# Exploring nanobody substitutions against a TfoX C-terminal domain protein

The target is a TfoX C-terminal domain-containing protein from Gimesia: MAADALQDSIPIEKLRNLGPKSAHWLQQVGIRTCGDLKQTGAVAAYLLVKQQQTRCSLNLLYALQGALTGVHWNQLTEKTRQQLRAEARSE

The starting nanobody, numbered sequentially rather than by an antibody scheme, is: QVQLQESGGGLVQAGGSLRLSCVASGRLSSDNVMVWFRQAPGKERKFVAAITRRGTNYAESVKGRFTISRDNAKNTVHLQMNSLKPEDTAVYYCHSLRPYRGEQYWGKGTQVTVSS

The predicted pose of the binder on its target:
Amino acid sequence: MAADALQDSIPIEKLRNLGPKSAHWLQQVGIRTCGDLKQTGAVAAYLLVKQQQTRCSLNLLYALQGALTGVHWNQLTEKTRQQLRAEARSE
Amino acid sequence: QVQLQESGGGLVQAGGSLRLSCVASGRLSSDNVMVWFRQAPGKERKFVAAITRRGTNYAESVKGRFTISRDNAKNTVHLQMNSLKPEDTAVYYCHSLRPYRGEQYWGKGTQVTVSS
Repeated sequence: MAADALQDSIPIEKLRNLGPKSAHWLQQVGIRTCGDLKQTGAVAAYLLVKQQQTRCSLNLLYALQGALTGVHWNQLTEKTRQQLRAEARSE
Repeated sequence: QVQLQESGGGLVQAGGSLRLSCVASGRLSSDNVMVWFRQAPGKERKFVAAITRRGTNYAESVKGRFTISRDNAKNTVHLQMNSLKPEDTAVYYCHSLRPYRGEQYWGKGTQVTVSS
């Protein structure tokens, strides 16, 4: 409740799983805070970054999901990773 | 199925203004992230501005000059472009993303040409 409101204003560079490079990429597509990321979602955020960053990999997708759920990206289950990959297929 | 159609592009002198519109056929959720991208000849497509339920975000190169807005009742997104520069010359694309899903849609683009 109150923690979610405070978390919404946290800058993207302070979230788990996101280093300076990925934070910069997200900021370039208008995702500056945790709240921006929550409203966008991991898949949409990844797709936005991929439009501008040719070296963007699925690791970013996993990092974003982990950041939203409080889990280190390498601890995501294979089922979750599979679902994320399926959702991230471009039209 | 959603189709996006941009309009409002054209030729304008540096320092001038244009207002782009993007109309969606079909219904978009108010939760969709609406985005403008642009692509100059021979260059990669670049982010310009986005509007979400939380607010708006802009590329640094357009901040203070461009304003994105949306009218959910009319299924329309606008980009007001002021103080235009030759560097703003590009095809402008409307883009829509569904949060937490991979559904995305692109418009066909509208040409903006800024002469010096």

Every structure and outcome here is a computed prediction, and none has been measured.

## Q104R

Is Q104R worth making? Probably not, as binding is predicted to fall. The binder's Gln104, in CDR3, only grazes the target's Leu47, Gln51 and Ser90. Arginine settles against Ser90, but the pose shifts, and the binder's Arg54 loses its salt bridge to the target's Asp8.

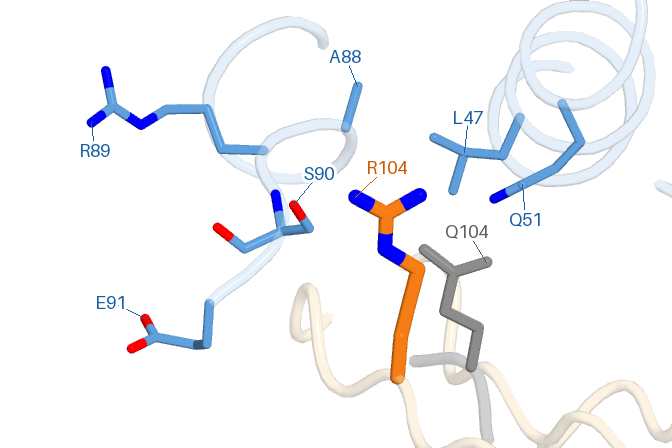
Q104R near the target's Leu47, Gln51 and Ser90, with the old side chain gray, the new one orange and target residues blue. Here and below, any dashes link polar atoms that lie close in one sampled model; some don't hold up in repeat predictions, and the text doesn't count them.

## N57E

Does N57E make a better binder than the starting design? No, a weaker one is predicted. In CDR2, Asn57 hydrogen bonds to the backbone of the target's Gly30. Glutamate yields no reliable pose, perhaps because it brings negative charge near the target's Asp36.

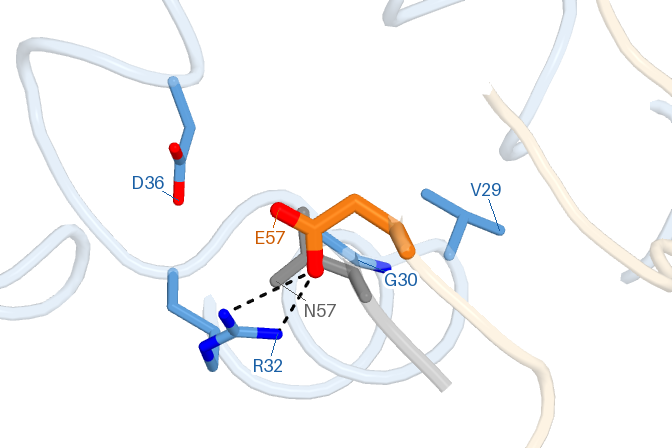
N57E beside the target's Gly30, Arg32 and Asp36.

## R53H

Would swapping in R53H be an upgrade? No, it is a large predicted downgrade. Arg53 in CDR2 merely brushes the target's Gln39, yet the histidine variant cannot be placed with confidence. So light a contact does not explain the drop.

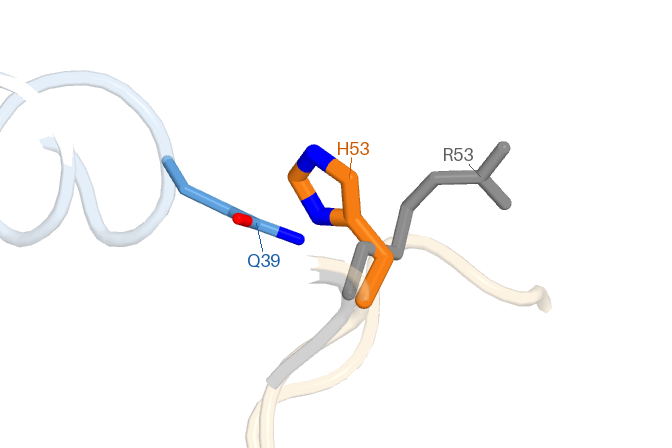
R53H near the target's Gln39, with the variant overlaid on the earlier pose.

## N57R

Which way does N57R shift affinity? Neither way, in the prediction. Arginine gives up asparagine's hydrogen bond to the target's Gly30 backbone, but lies against Gly30 and Asp36 and bonds to Thr40. The exchange looks even, so the starting design stays.

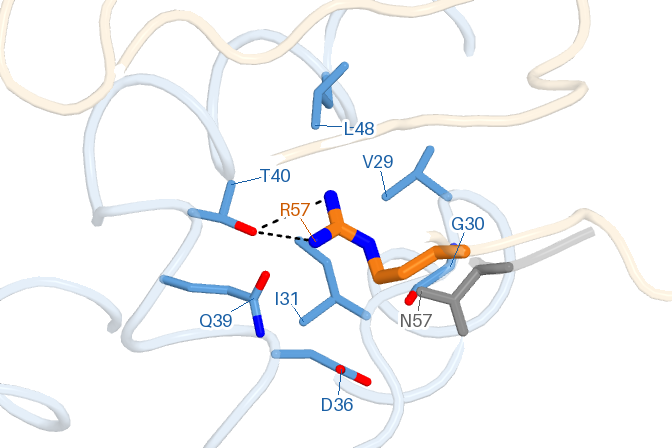
N57R among the target's Gly30, Asp36 and Thr40.

## R54S

In which direction does R54S push binding? Downward, as modelled. Arg54 in CDR2 rests on the target's Gly35 and Gln39 and forms a salt bridge with Asp8. Serine, short and neutral, hardly reaches Gln39. The pose moves, and the binder's Tyr100 loses its hydrogen bond to the target's Lys38 backbone.

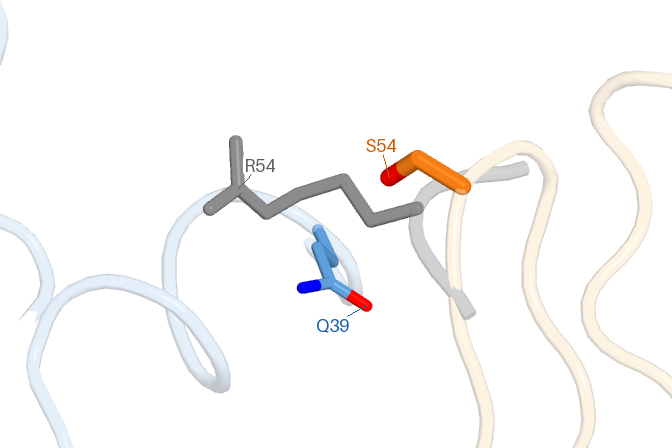
R54S near the target's Gln39, with the old binder overlaid on the new pose.

## R98V

Would the R98V variant bind better or worse? Worse is the prediction, and its pose is uncertain. Arg98 in CDR3 makes only glancing contact with the target's Ala44. It may help shape the loop, but the contacts offer no explanation.

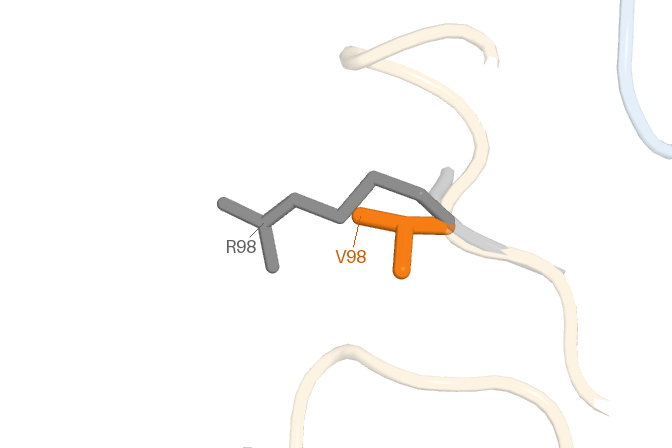
R98V overlaid on the earlier pose, with no target residue close enough to draw.

## Q104D

Is Q104D a worthwhile change? Probably, since a gain in binding is predicted. Aspartate only skims the target's Gln51, but the pose shifts. The binder's Phe37 trades the target's Leu48 for Gln52, while its Thr52 and Asn57 gain hydrogen bonds to the target's Gln39 backbone and Thr40, respectively.

The salt bridge from the binder's Arg54 disappears, as it did with Q104R, so that loss alone cannot decide the outcome. The benefit seems to come from the new seating. Q104D becomes the best design so far.

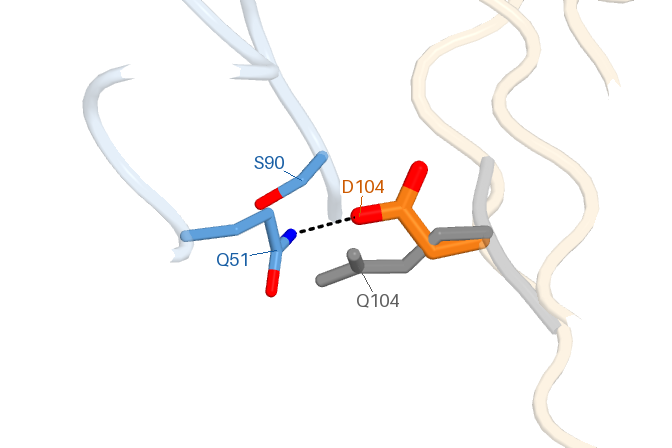
Q104D near the target's Gln51 and Ser90, with the old binder overlaid on the new pose.

## L97I

Does adding L97I beat the best design so far? No, it is expected to bind less well. Leucine and isoleucine at this CDR3 position both sit against the target's Leu47 and Leu48. Isoleucine branches closer to the backbone and may fit less comfortably, though the contacts show no difference.

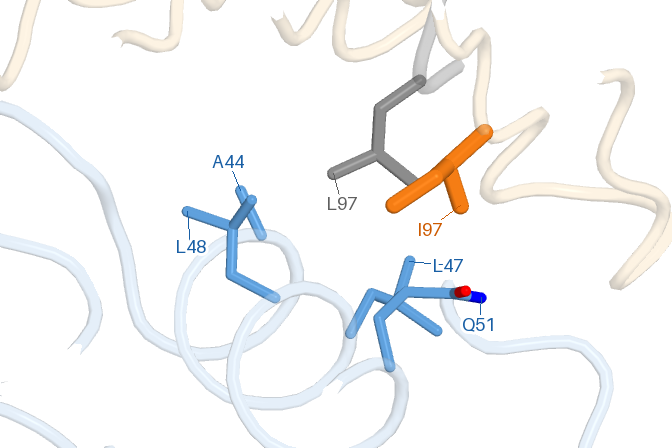
L97I beside the target's Ala44, Leu47, Leu48 and Gln51.

## V33I

Would V33I be an upgrade? Yes, according to the model. In the current pose, Val33 in CDR1 scarcely reaches the target's Ala44, and isoleucine's extra carbon appears to close that hydrophobic gap.

The binder's Arg54 and Tyr100 also gain hydrogen bonds to the backbones of the target's Lys38 and Glu87, respectively, although its Val35 and Phe37 lose packing. Q104D/V33I is now the best design so far.

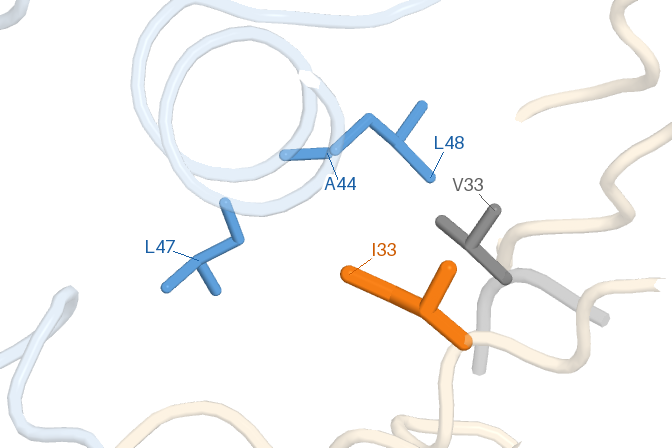
V33I facing the target's Ala44, Leu47 and Leu48.

## Y100F

Which way does affinity move with Y100F? It is predicted to hold steady. Phenylalanine at this CDR3 position keeps tyrosine's packing on the target's Ala86 and Glu87, along with the backbone-to-backbone bond to Glu87. Another hydrogen bond to Glu87 is lost, which suggests the hydroxyl is dispensable. Tyrosine stays.

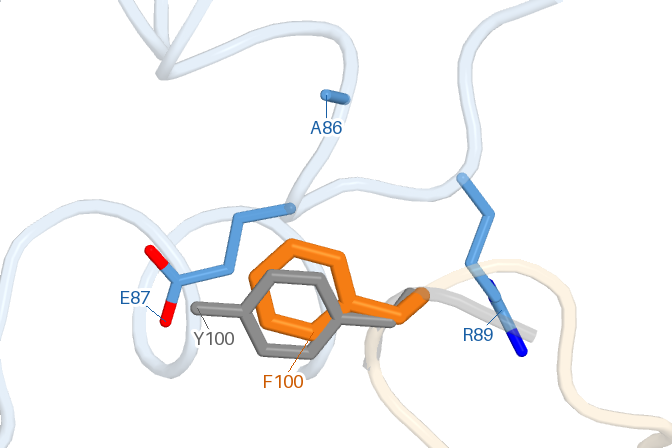
Y100F beside the target's Ala86, Glu87 and Arg89.

## G55Y

Where does G55Y push binding? Down, in the prediction. Gly55 in CDR2 is only just in touch with the target's Gln39, whereas tyrosine leans on it and hydrogen bonds to Asp36. However, the binder's Arg54 and Tyr100 lose the bonds they gained with V33I, so the bulky ring may cost more than it adds.

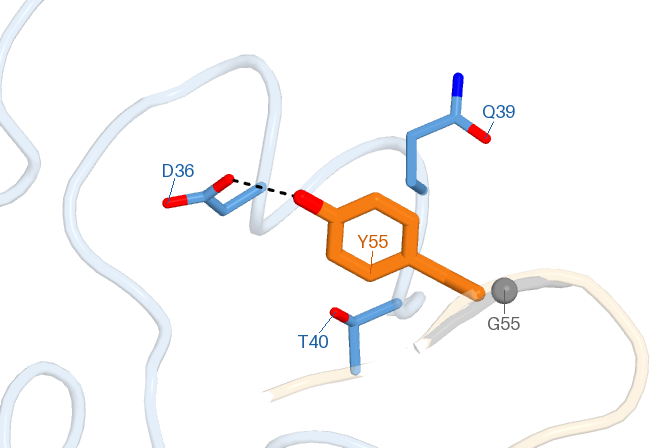
G55Y near the target's Asp36, Gln39 and Thr40.

## R54S on Q104D/V33I

Would R54S bind better or worse in this background? Far worse, by prediction. Arg54 now lies along the target's Gln39 and hydrogen bonds to the Lys38 backbone. Serine bonds to the Gln39 backbone instead, apparently a poor replacement. Arginine seems valuable even without its original salt bridge.

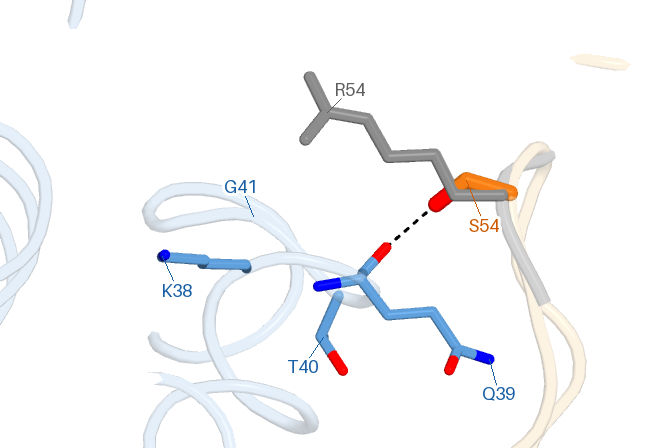
R54S beside the target's Lys38, Gln39 and Thr40.

## N57L

Is N57L worth adopting? Not for binding, where no change is expected. Leucine exchanges asparagine's hydrogen bond to the target's Thr40 for packing on Gly30 and Ile31, and the binder's Arg54 loses its bond to the target's Lys38. Nonpolar contact seems to compensate, but asparagine is kept.

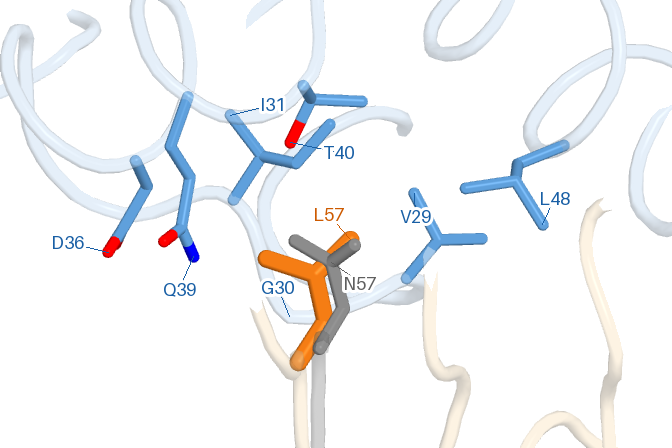
N57L among the target's Gly30, Ile31 and Thr40.

## T56N

Does T56N improve on the best design so far? No, the two are predicted to be about equal. Thr56 in CDR2 brushes the target's Gln39, and asparagine hydrogen bonds to that residue through its own backbone. The new side chain seems to add little, and threonine stays.

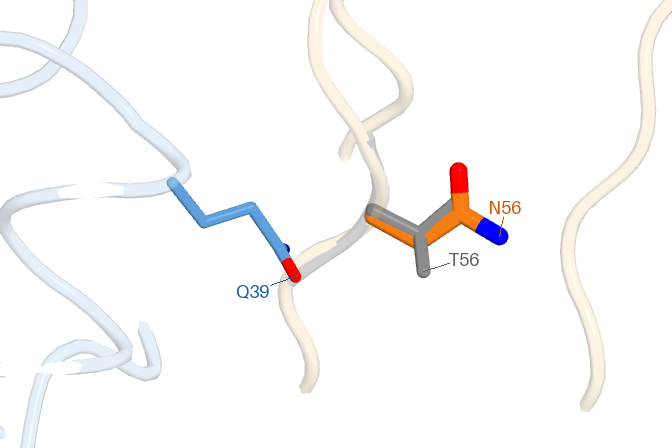
T56N next to the target's Gln39.

## L97G

Would L97G count as an upgrade? No, the model gives a large downgrade. Leu97 now presses against the target's Leu47 and Gln51, while glycine offers only a backbone hydrogen bond to Gln51. The pose shifts, pulling the binder's Ile33 off the target's Ala44 and breaking framework bonds to Gln52. New contacts elsewhere apparently cannot replace the lost hydrophobic bulk.

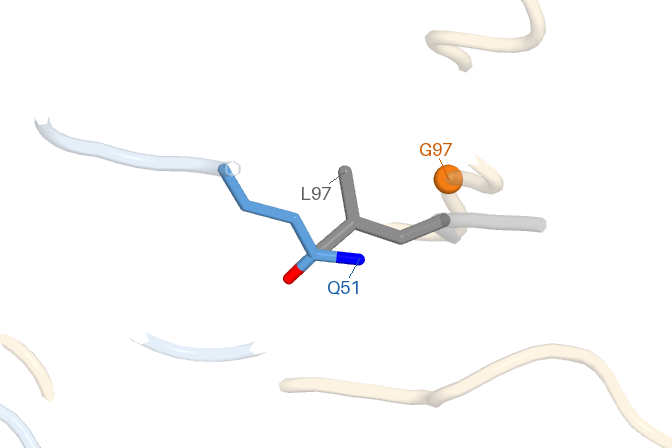
L97G near the target's Gln51, with the old binder overlaid on the new pose.

## R54E

In which direction does R54E shift affinity? Sharply downward, as computed, and no dependable pose emerges. Arginine can donate a hydrogen bond to the backbone carbonyl of the target's Lys38. A negatively charged glutamate side chain cannot, which may contribute to the drop.

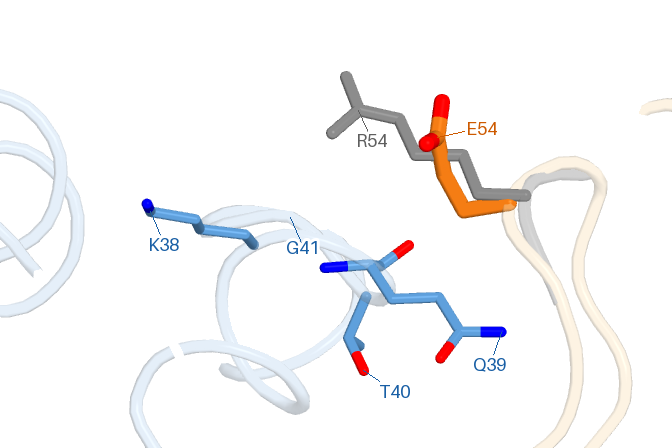
R54E near the target's Lys38 and Gln39, with the variant overlaid on the earlier pose.

## L97I on Q104D/V33I

Which way does L97I push binding in this background? Upward, the model says. Isoleucine keeps leucine's contacts with the target's Leu47 and Gln51, and the binder's Phe37 regains its packing on the target's Gln51 and Gln52.

The same substitution ranked worse earlier, and the only sequence difference is V33I. Binder positions 33 and 97 face the same target helix, so their shapes plausibly need to match. L97I is carried forward.

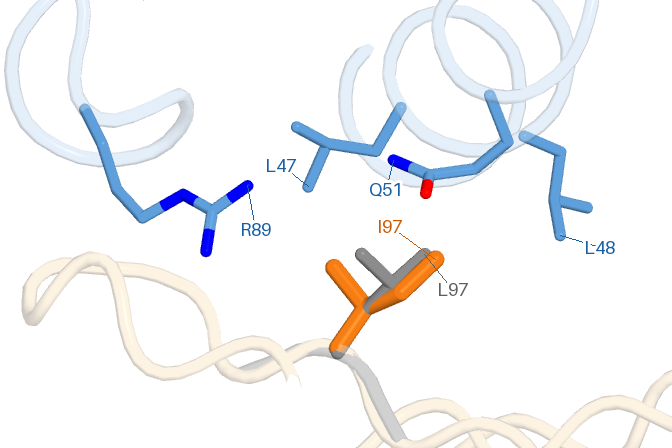
L97I beside the target's Leu47, Leu48 and Gln51.

## R54D

Would R54D bind better or worse than the best design so far? Much worse, in the prediction. Arginine's contacts with the target's Lys38 and Gln39 vanish, and the binder adopts a different pose, with aspartate just skirting the target's Gln51 and Ser90. Like serine and glutamate, it lacks arginine's reach and positive charge.

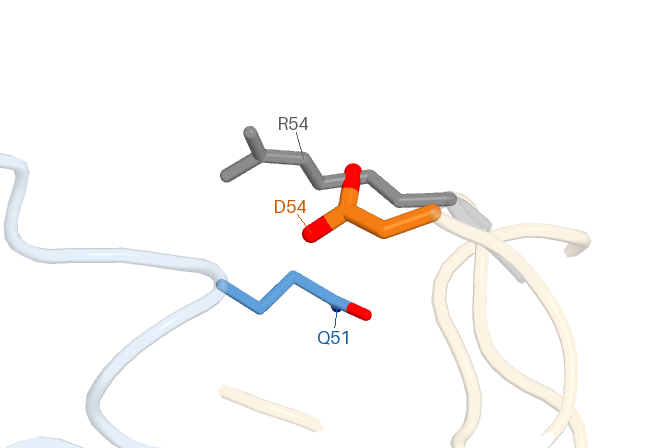
R54D near the target's Gln51, with the old binder overlaid on the new pose.

## The resulting design

The best design overall is V33I/L97I/Q104D, which has a confidently modelled interface and is predicted to bind far better than the start.

Its sequence is: QVQLQESGGGLVQAGGSLRLSCVASGRLSSDNIMVWFRQAPGKERKFVAAITRRGTNYAESVKGRFTISRDNAKNTVHLQMNSLKPEDTAVYYCHSIRPYRGEDYWGKGTQVTVSS

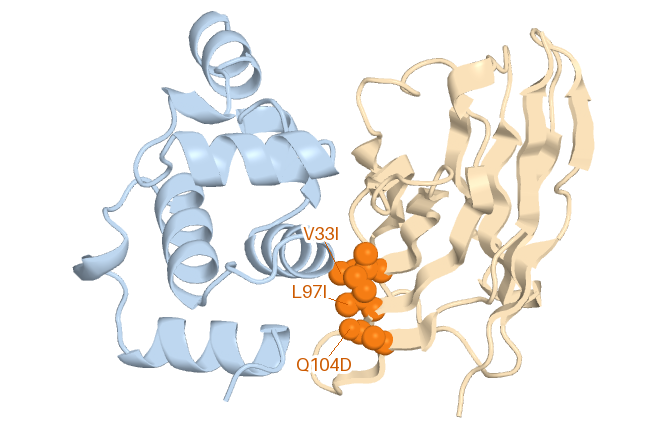
The whole final complex, with the target pale blue, the binder pale orange and the side chains that differ from the start as orange spheres.

## What this target wants from a binder

The predictions favor hydrophobic side chains against the target helix bearing Ala44, Leu47 and Gln51. Isoleucine suits binder position 33, and suits position 97 once Ile33 is present. The framework adds support, with the binder's Phe37 against the target's Gln51 and Gln52 and its Glu60 in a salt bridge with the target's Arg32, though neither position was varied.

On the binder's CDR2, the models prefer arginine at 54, reaching the target's Lys38 backbone and Gln39. Position 57 is more forgiving, accepting asparagine, arginine or leucine. In CDR3, either tyrosine or phenylalanine at 100 covers the target's Ala86 and Glu87, and aspartate is favored at 104, apparently through its effect on the pose.

The predictions argue against serine or an acidic residue at binder position 54, glutamate at 57, tyrosine at 55, glycine at 97 and arginine at 104. They also favor keeping the binder's Arg53 and Arg98, whose tested replacements fare worse even though both residues make little contact with the target.